# Reading a nanobody interface on thiamine diphosphokinase, one swap at a time

Arg89 is the residue to find first on this face of the target. It carries a positive charge on a strand, between two broad aromatic neighbours, Tyr88 and Tyr90. Beside them, a loop holds Pro91, Asp93, Lys94, Asp95 and Tyr96, and a helix presents Leu101, Met104, Gln105 and Asn108. The site therefore mixes greasy surface, aromatic rings, exposed backbone and charge, and a binder has to answer each in the right place.

The target is thiamine diphosphokinase from Synergistales, an enzyme that makes the active form of vitamin B1. The binder is a nanobody, whose three CDR loops make the contacts. Every verdict on binding below is a prediction that rests on scoring a modelled interface; the structures are computed too, and nothing here has been measured.

Target sequence: MGSIITEAFAIERIPPISDEKVLVVAGGKSPSDAWLKTISRQFDVWVADKGIQCCRNIDVVPVAIVGDGDSSSLEDWDWAAERGAKIYRYPKDKDYTDLQLTLMQIGNIYRSPSVFVTAGLGGRLDHTLSNVFSLIWAQRWGVDTLGFIGEDESFILLKDKERLTVHFDEKPFALSLLSLTPRSDGVSLKGVKWELEDVSLKLEEPFAVSNELRKEERDVYLSIKSGCVGVYICLSEKRLKKAGF

Starting nanobody: EVQLVESGGGLVQPGGSLRLSCAASGRNKTIFAEAWFRQAPGQEREFVAGINLIDGSILYADSVRGRFTNSRDNSKNTLYLQMNSLRAEDTAVYYCAAMITLYYDPKTSPELYDYWGQGTLVTVSS

This is the structural model for those sequences.
Amino acid sequence: MGSIITEAFAIERIPPISDEKVLVVAGGKSPSDAWLKTISRQFDVWVADKGIQCCRNIDVVPVAIVGDGDSSSLEDWDWAAERGAKIYRYPKDKDYTDLQLTLMQIGNIYRSPSVFVTAGLGGRLDHTLSNVFSLIWAQRWGVDTLGFIGEDESFILLKDKERLTVHFDEKPFALSLLSLTPRSDGVSLKGVKWELEDVSLKLEEPFAVSNELRKEERDVYLSIKSGCVGVYICLSEKRLKKAGF
Amino acid sequence: EVQLVESGGGLVQPGGSLRLSCAASGRNKTIFAEAWFRQAPGQEREFVAGINLIDGSILYADSVRGRFTNSRDNSKNTLYLQMNSLRAEDTAVYYCAAMITLYYDPKTSPELYDYWGQGTLVTVSS
């Protein structure tokens, strides 16, 4: 009910993920068509400008497209609009990124949306960092930003008093925790080689990276008392080496 | 939801000045544009000034350009209308309006605004 399922893992959260589930397809590195088609079934799909090509490639009509129309093919926009997609157009010269505008409009449309972003990681480092900070920023606009979900890597946000369970059907290459606030307190991590019990993580001291599941374990349990932690899941070492990691 | 509260209206002589304020509060909705409209007795509501909060651009009706200044204090979430060189024809109820739908350009049509204040009366009379 409140679960989100990929072929590699499923997640559950306390408090539960909303029934109003939104997937934003950003303009970053595209996942495979098969992966995107499968994951999108669980969501209302929204597109930030450049992400429309991904949807068209798999014949998935988004609920909405947000952008200025200059950085995307007009043909792709027309394709979607003819099939019922709502178009939210904005000025070319603006103070906000495509992702930020998309998240703000989602917050106005839905009562209590939970949002994952896909195709928002990879490529230029500055865009990736901007996207991560935009999800933190958007929380004040009525959007429950869950993080990034992808074929080769995911980055899930865990906030004040939240608990997360991840069930892996495919063991990750690495699992890392990063504080996204100056300090995150009461952080616990179970089911891994290097467990944590009620510890503090600091933004500038990234000491909880590159963990592994225990040999027989398929479930990872995370909790936090205060702050915001990013949970990085890497499913493929080869994919990261191809992208220059 | 979004709540808009206007203040600063009153009686003023021709040539005088007034400053209107519109405080926005409410739920976690994002406002993409704010505007002032006015309605004189027996007339339709007309656009006065607007601000696009995405790019900061400001638009004025021709009848007020050069006399009115639209500005915003983002820290107080408050829209201001400085009205100088007031004329009898500026007499109206002034309304603050907010738009939560993303549009390319500032819009002057009242039906595109989602939230409205109760209005504040400005009377310019000798």

In the starting model, the binder's CDR1 residues Lys29, Thr30 and Phe32 lie along the target's helix. Ile54 and Asp55 of CDR2 meet the loop at Pro91, and Ile54 also reaches Tyr96 and Leu101. In CDR3, Ile100 and Leu102 hold the helix through backbone hydrogen bonds, while Leu102 and Tyr104 cover the tyrosine strand. This design is the first parent; each mutant is compared with the parent of its moment.

**1.** The first mutant carries two swaps, I54W in CDR2 and Y104L in CDR3. In the parent, Ile54 packs against the target's Pro91, Tyr96 and Leu101, and Tyr104 rests on Tyr90 and Pro91. The mutant ranks far worse, so the parent stays. The model places neither new side chain reliably, so there are no new contacts to read. One possible reason is size: tryptophan is much bulkier than the isoleucine that fitted this pocket. The two swaps cannot be judged separately.

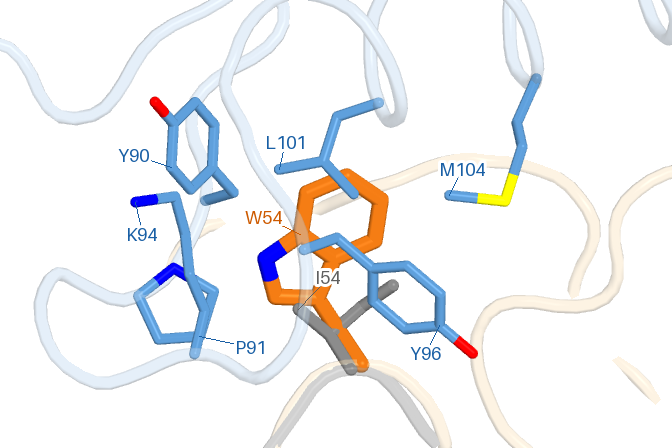
I54W, with the old side chain in gray, the new one in orange and the target's Tyr90, Pro91, Lys94, Tyr96, Leu101 and Met104 in blue. The close-ups each come from a single predicted structure, whose polar contacts are dashed; the text follows the consensus of the predictions, so the two can differ.

**2.** Next come I100H and Y104V, both in CDR3. Ile100 packs on the target's Asn108 and hydrogen-bonds to it through its own backbone; Tyr104 still covers Tyr90 and Pro91. The predicted effect is negative, and the parent is kept. Again, neither replacement settles into a dependable position. Valine offers the strand a smaller surface than tyrosine and has no ring, which may contribute, but the histidine swap could matter as much.

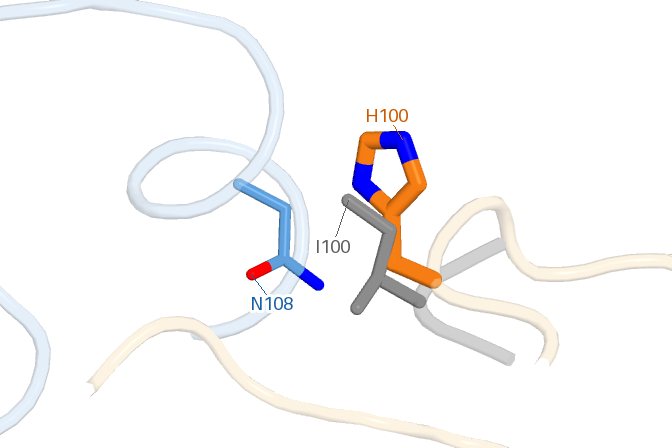
I100H beside the target's Asn108.

**3.** This mutant joins T30V in CDR1 with Y104D in CDR3. Thr30 touches the target's Met104 and bonds through its backbone to Asn108, and Tyr104 sits on Tyr90 and Pro91. The pair is expected to help: the mutant ranks better and becomes the new parent. Val30 keeps both of the old contacts and adds Trp141, while Asp104 now lies against Arg89 and Tyr90. Elsewhere, Ile54 gains Lys94 but loses Tyr96, and Leu102 loses Tyr90. A nonpolar side chain suits Met104 and Trp141, and a negative one suits Arg89, so either swap could plausibly contribute.

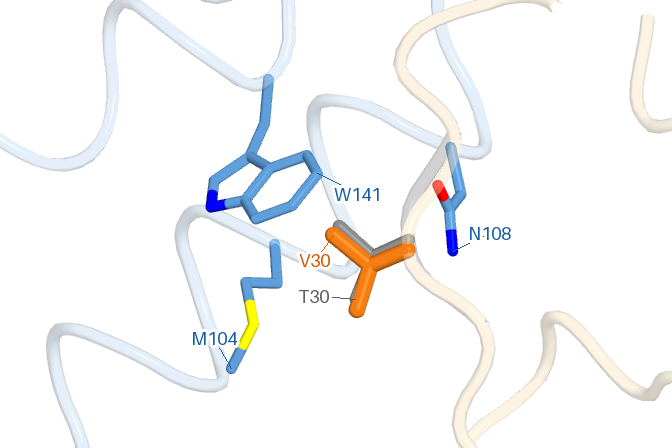
T30V beside the target's Met104, Asn108 and Trp141.

**4.** Two more CDR3 positions change together, T101N and Y103I. The binder's Thr101 packs on the target's Tyr88, and Tyr103 pairs backbone to backbone with Arg89. Predicted affinity is about the same, and the parent carries on. Asn101 keeps Tyr88 and adds a hydrogen bond to Gln105, but Ile103 has only slight contact with Arg89, and Leu102 no longer packs on Gln105. Ile54 regains Tyr96. The gains and losses may simply offset one another.

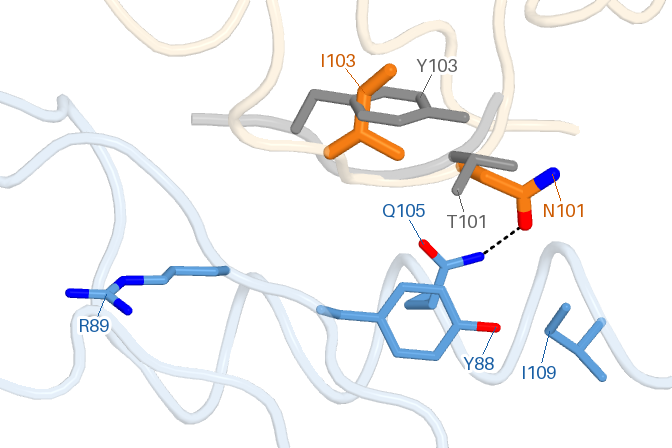
T101N and Y103I near the target's Tyr88, Arg89, Gln105 and Ile109.

**5.** Here T101I is combined with L102Y. In the parent, Thr101 lies on the target's Tyr88, while Leu102 packs on Tyr88, Leu101 and Gln105 and bonds to Gln105 through its backbone. The mutant ranks worse and is set aside. Ile101 moves to the target's Ile109, and Tyr102 turns to Arg89, Tyr90 and Pro91. Backbone bonds to Gln105 from both positions 100 and 102 disappear, and Ile54 exchanges Lys94 for Tyr96. The larger, more polar tyrosine probably does not fit where leucine bridged strand and helix, though T101I may share the blame.

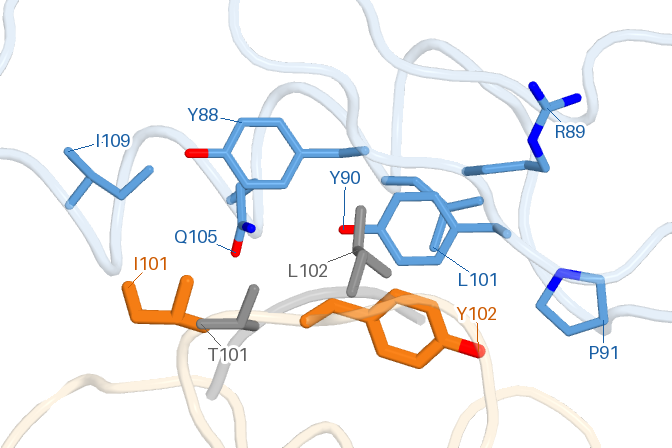
T101I and L102Y near the target's Tyr88, Arg89, Tyr90, Pro91, Leu101, Gln105 and Ile109.

**6.** F32P in CDR1 is paired with D104G in CDR3. Phe32 packs on the target's Met104 and Gln105; Asp104 lies on Arg89 and Tyr90. This combination is predicted to be strongly harmful, and the parent remains. Neither new residue has a trustworthy placement. Proline lacks the aromatic ring and glycine has no side chain at all, so both contact patches probably suffer, in proportions the mutant cannot reveal.

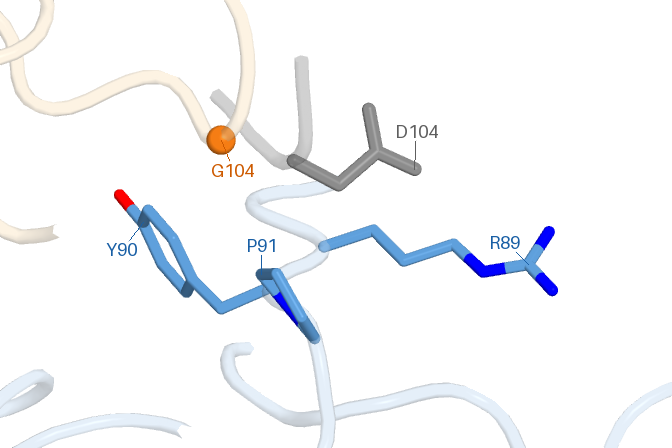
D104G near the target's Arg89, Tyr90 and Pro91.

**7.** N52S in CDR2 accompanies another appearance of Y103I. Asn52 only grazes the target's Pro91, and Tyr103 holds its backbone pairing with Arg89. The pair looks harmless, with no real change in rank, and the parent is retained. Ser52 makes no lasting contact, while Ile103 lightly touches Arg89, Tyr90 and Pro91. Leu102 exchanges Gln105 for Tyr90, and Ile54 lets go of Leu101. Asn52 had little contact to lose, which may be why shortening it costs little here.

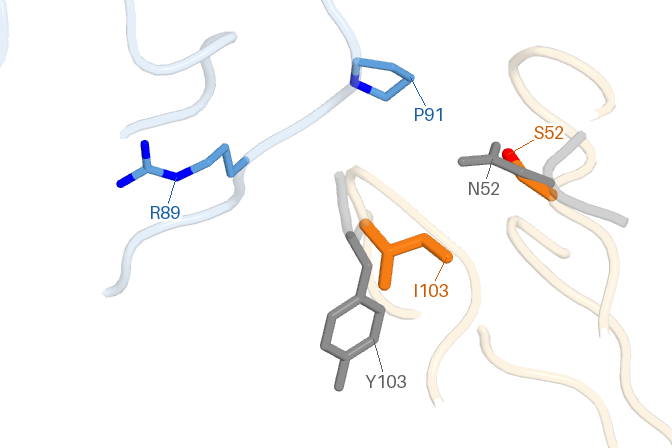
N52S and Y103I near the target's Arg89 and Pro91.

**8.** Y103I returns once more, this time with L112E, farther along CDR3. Tyr103 has its backbone pairing with Arg89, while Leu112 does not touch the target. The predicted effect is positive, and this mutant becomes the parent. Ile103 makes only light contact with Arg89, Tyr90 and Pro91, and Glu112 stays clear of the target. Ile54 gains Tyr96 but loses a backbone pairing with Asp95. These contacts do not account for the improvement, and credit cannot be divided between the swaps.

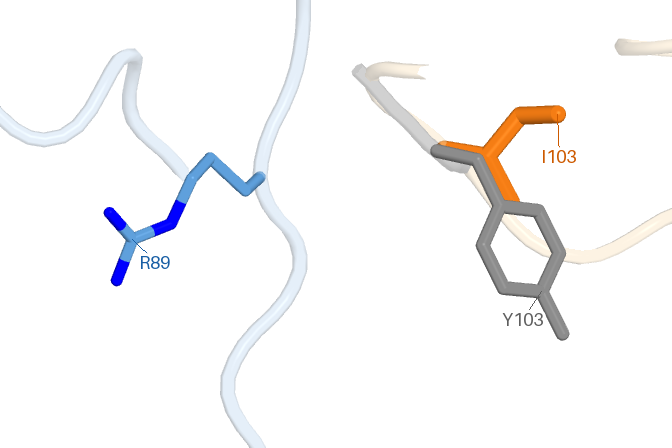
Y103I beside the target's Arg89.

**9.** F32Y and L102A alter two greasy anchors at once. Phe32 packs on the target's Met104 and Gln105, and Leu102 on Tyr88, Leu101 and Gln105, with a backbone bond to Gln105. Predicted affinity is far lower, so the parent holds its place. The model gives no reliable position for either replacement. Alanine removes most of leucine's nonpolar surface, a likely loss, while tyrosine adds a polar hydroxyl to a ring that faces methionine; the two effects remain tangled.

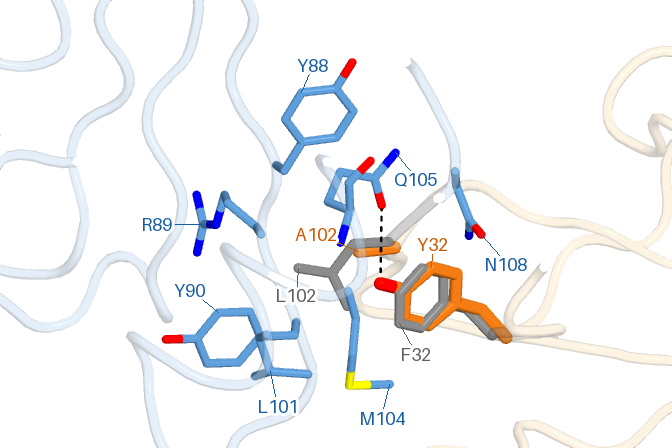
F32Y and L102A near the target's Tyr88, Arg89, Tyr90, Leu101, Met104, Gln105 and Asn108.

**10.** The swaps are N28Q in CDR1 and I100S in CDR3. Asn28 packs on the target's Gly142. Ile100 packs on Asn108 and makes backbone bonds to both Gln105 and Asn108. Together they are expected to hurt, and the parent is unchanged. Gln28 has no steady contact, and Ser100 keeps only the backbone bond to Asn108. Serine is smaller and more polar than isoleucine, which fits the lost packing, although N28Q may also play a part.

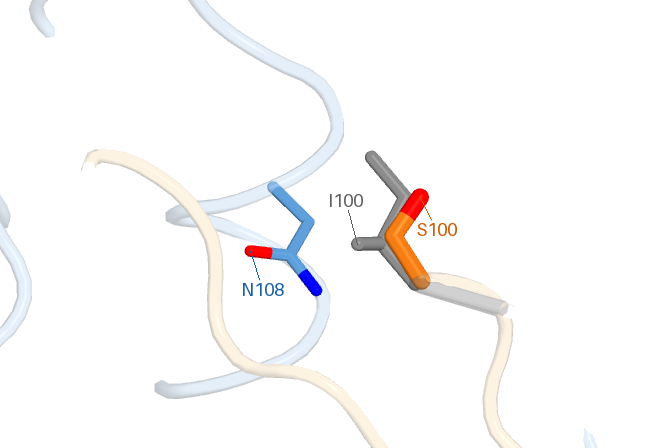
I100S beside the target's Asn108.

**11.** N52D in CDR2 is tested alongside L102F in CDR3. Asn52 just brushes the target's Pro91, whereas Leu102 packs on Tyr88, Leu101 and Gln105 and bonds to Gln105 through its backbone. The mutant ranks far worse, leaving the parent in place. Neither new side chain is placed with confidence. Phenylalanine is nonpolar like leucine but larger, so crowding is a reasonable suspicion; the new charge at position 52 is another.

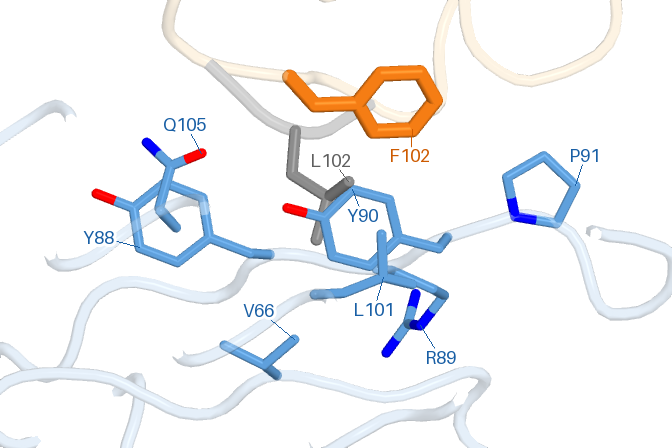
L102F near the target's Val66, Tyr88, Arg89, Tyr90, Pro91, Leu101 and Gln105.

**12.** M99G and D105E both fall in CDR3, at positions where neither Met99 nor Asp105 touches the target. The mutant ranks better and becomes the parent. Gly99 and Glu105 make no steady contact either, so the interface does not explain the gain. An effect within the nanobody's own loop is possible, but the contacts cannot show it.

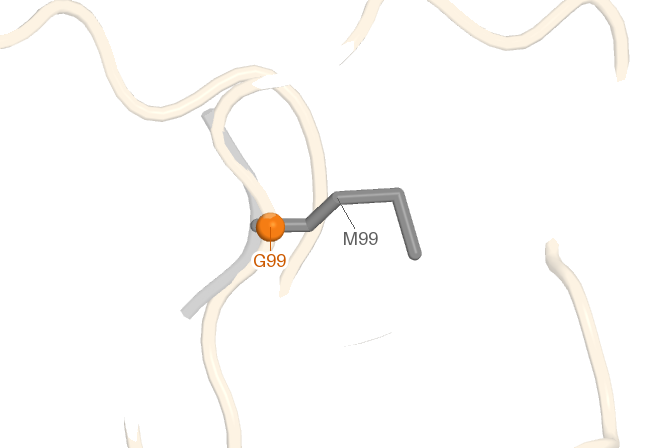
M99G, with no target residue close enough to be drawn.

**13.** I100L and L102S change neighbouring CDR3 anchors. Ile100 packs on the target's Asn108 and makes backbone bonds to Gln105 and Asn108; Leu102 packs on Tyr88, Tyr90, Leu101 and Gln105, with a backbone bond to Gln105. The predicted effect is strongly negative, and the parent stays. Yet Leu100 preserves every contact of Ile100. Ser102 keeps Tyr90 and the backbone bond, and its side chain gains a bond to the backbone of Arg89, but it loses Tyr88, Leu101 and the packing on Gln105. New CDR1 contacts with Gly142, Gly107 and Tyr90 do not rescue the mutant. The lost nonpolar surface at position 102 is the likeliest reason.

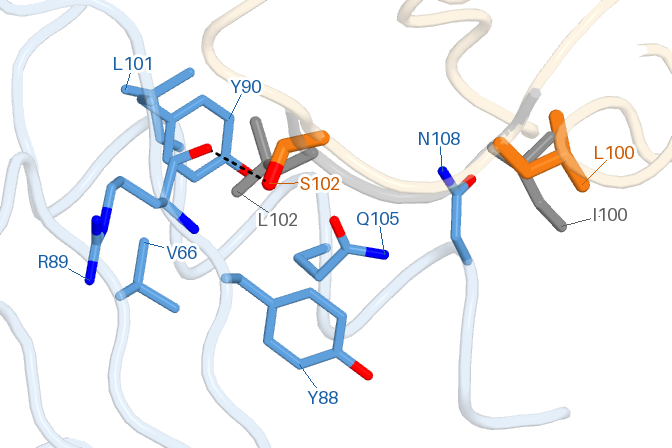
I100L and L102S near the target's Val66, Tyr88, Arg89, Tyr90, Leu101, Gln105 and Asn108.

**14.** I54W appears again, now with D104E. Ile54 packs on the target's Pro91 and Leu101, and Asp104 on Arg89 and Tyr90. This mutant also ranks far worse, and the parent is kept. Trp54 shifts to Tyr96 and Met104, giving up Pro91 and Leu101; Glu104 forms a salt bridge with Arg89 but leaves Tyr90, and Phe32 loses Gln105. The salt bridge evidently does not make up for the rest, and tryptophan's bulk is a plausible culprit.

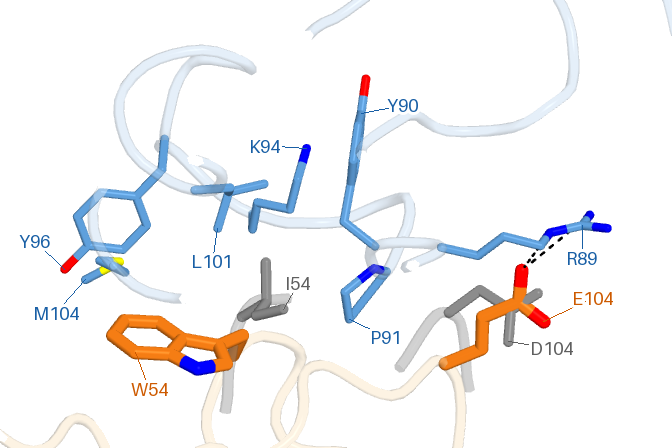
I54W and D104E near the target's Arg89, Tyr90, Pro91, Lys94, Tyr96, Leu101 and Met104.

The overall best is therefore the parent that mutant 12 supplied, carrying T30V, Y104D, Y103I, L112E, M99G and D105E. It is predicted to rank far better than the starting nanobody.

Final nanobody: EVQLVESGGGLVQPGGSLRLSCAASGRNKVIFAEAWFRQAPGQEREFVAGINLIDGSILYADSVRGRFTNSRDNSKNTLYLQMNSLRAEDTAVYYCAAGITLIDEPKTSPEEYDYWGQGTLVTVSS

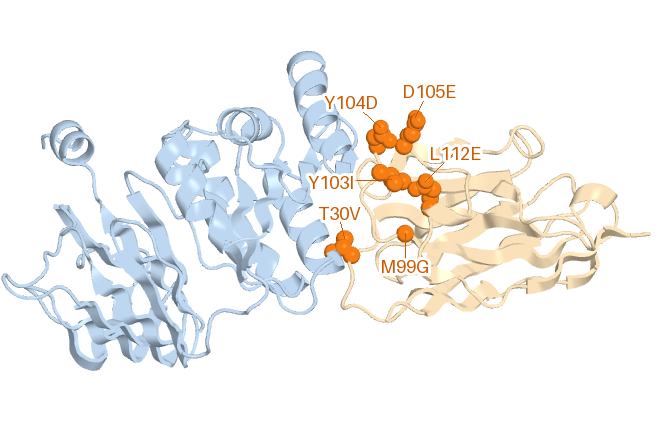
The whole final complex, with the target in pale blue, the binder in pale orange and the side chains that differ from the start as orange spheres.

What does this target want from a binder? The predictions favor a compact, nonpolar side chain at position 102, where leucine joins the target's tyrosine strand to Leu101 and Gln105. Tyrosine, alanine, phenylalanine and serine all accompany poorer ranks there, though always beside a second swap. Position 100 favors isoleucine against Asn108, with the same caution about histidine, serine and leucine. At position 54, isoleucine suits Pro91 and Leu101, and tryptophan is best avoided: it appears in two mutants that rank far worse.

In CDR1, an aromatic, nonpolar Phe32 looks right for Met104 and Gln105, and valine at position 30 suits Met104 and Trp141. Near Arg89, a short acid at position 104 is favored; glycine looks risky, and glutamate remains unresolved because it was seen only with Trp54. Position 103 tolerates isoleucine, whose backbone pairs with Arg89 in the final model. Finally, residues that never touch the target, such as 99, 105 and 112, may still matter, but these contacts cannot say why.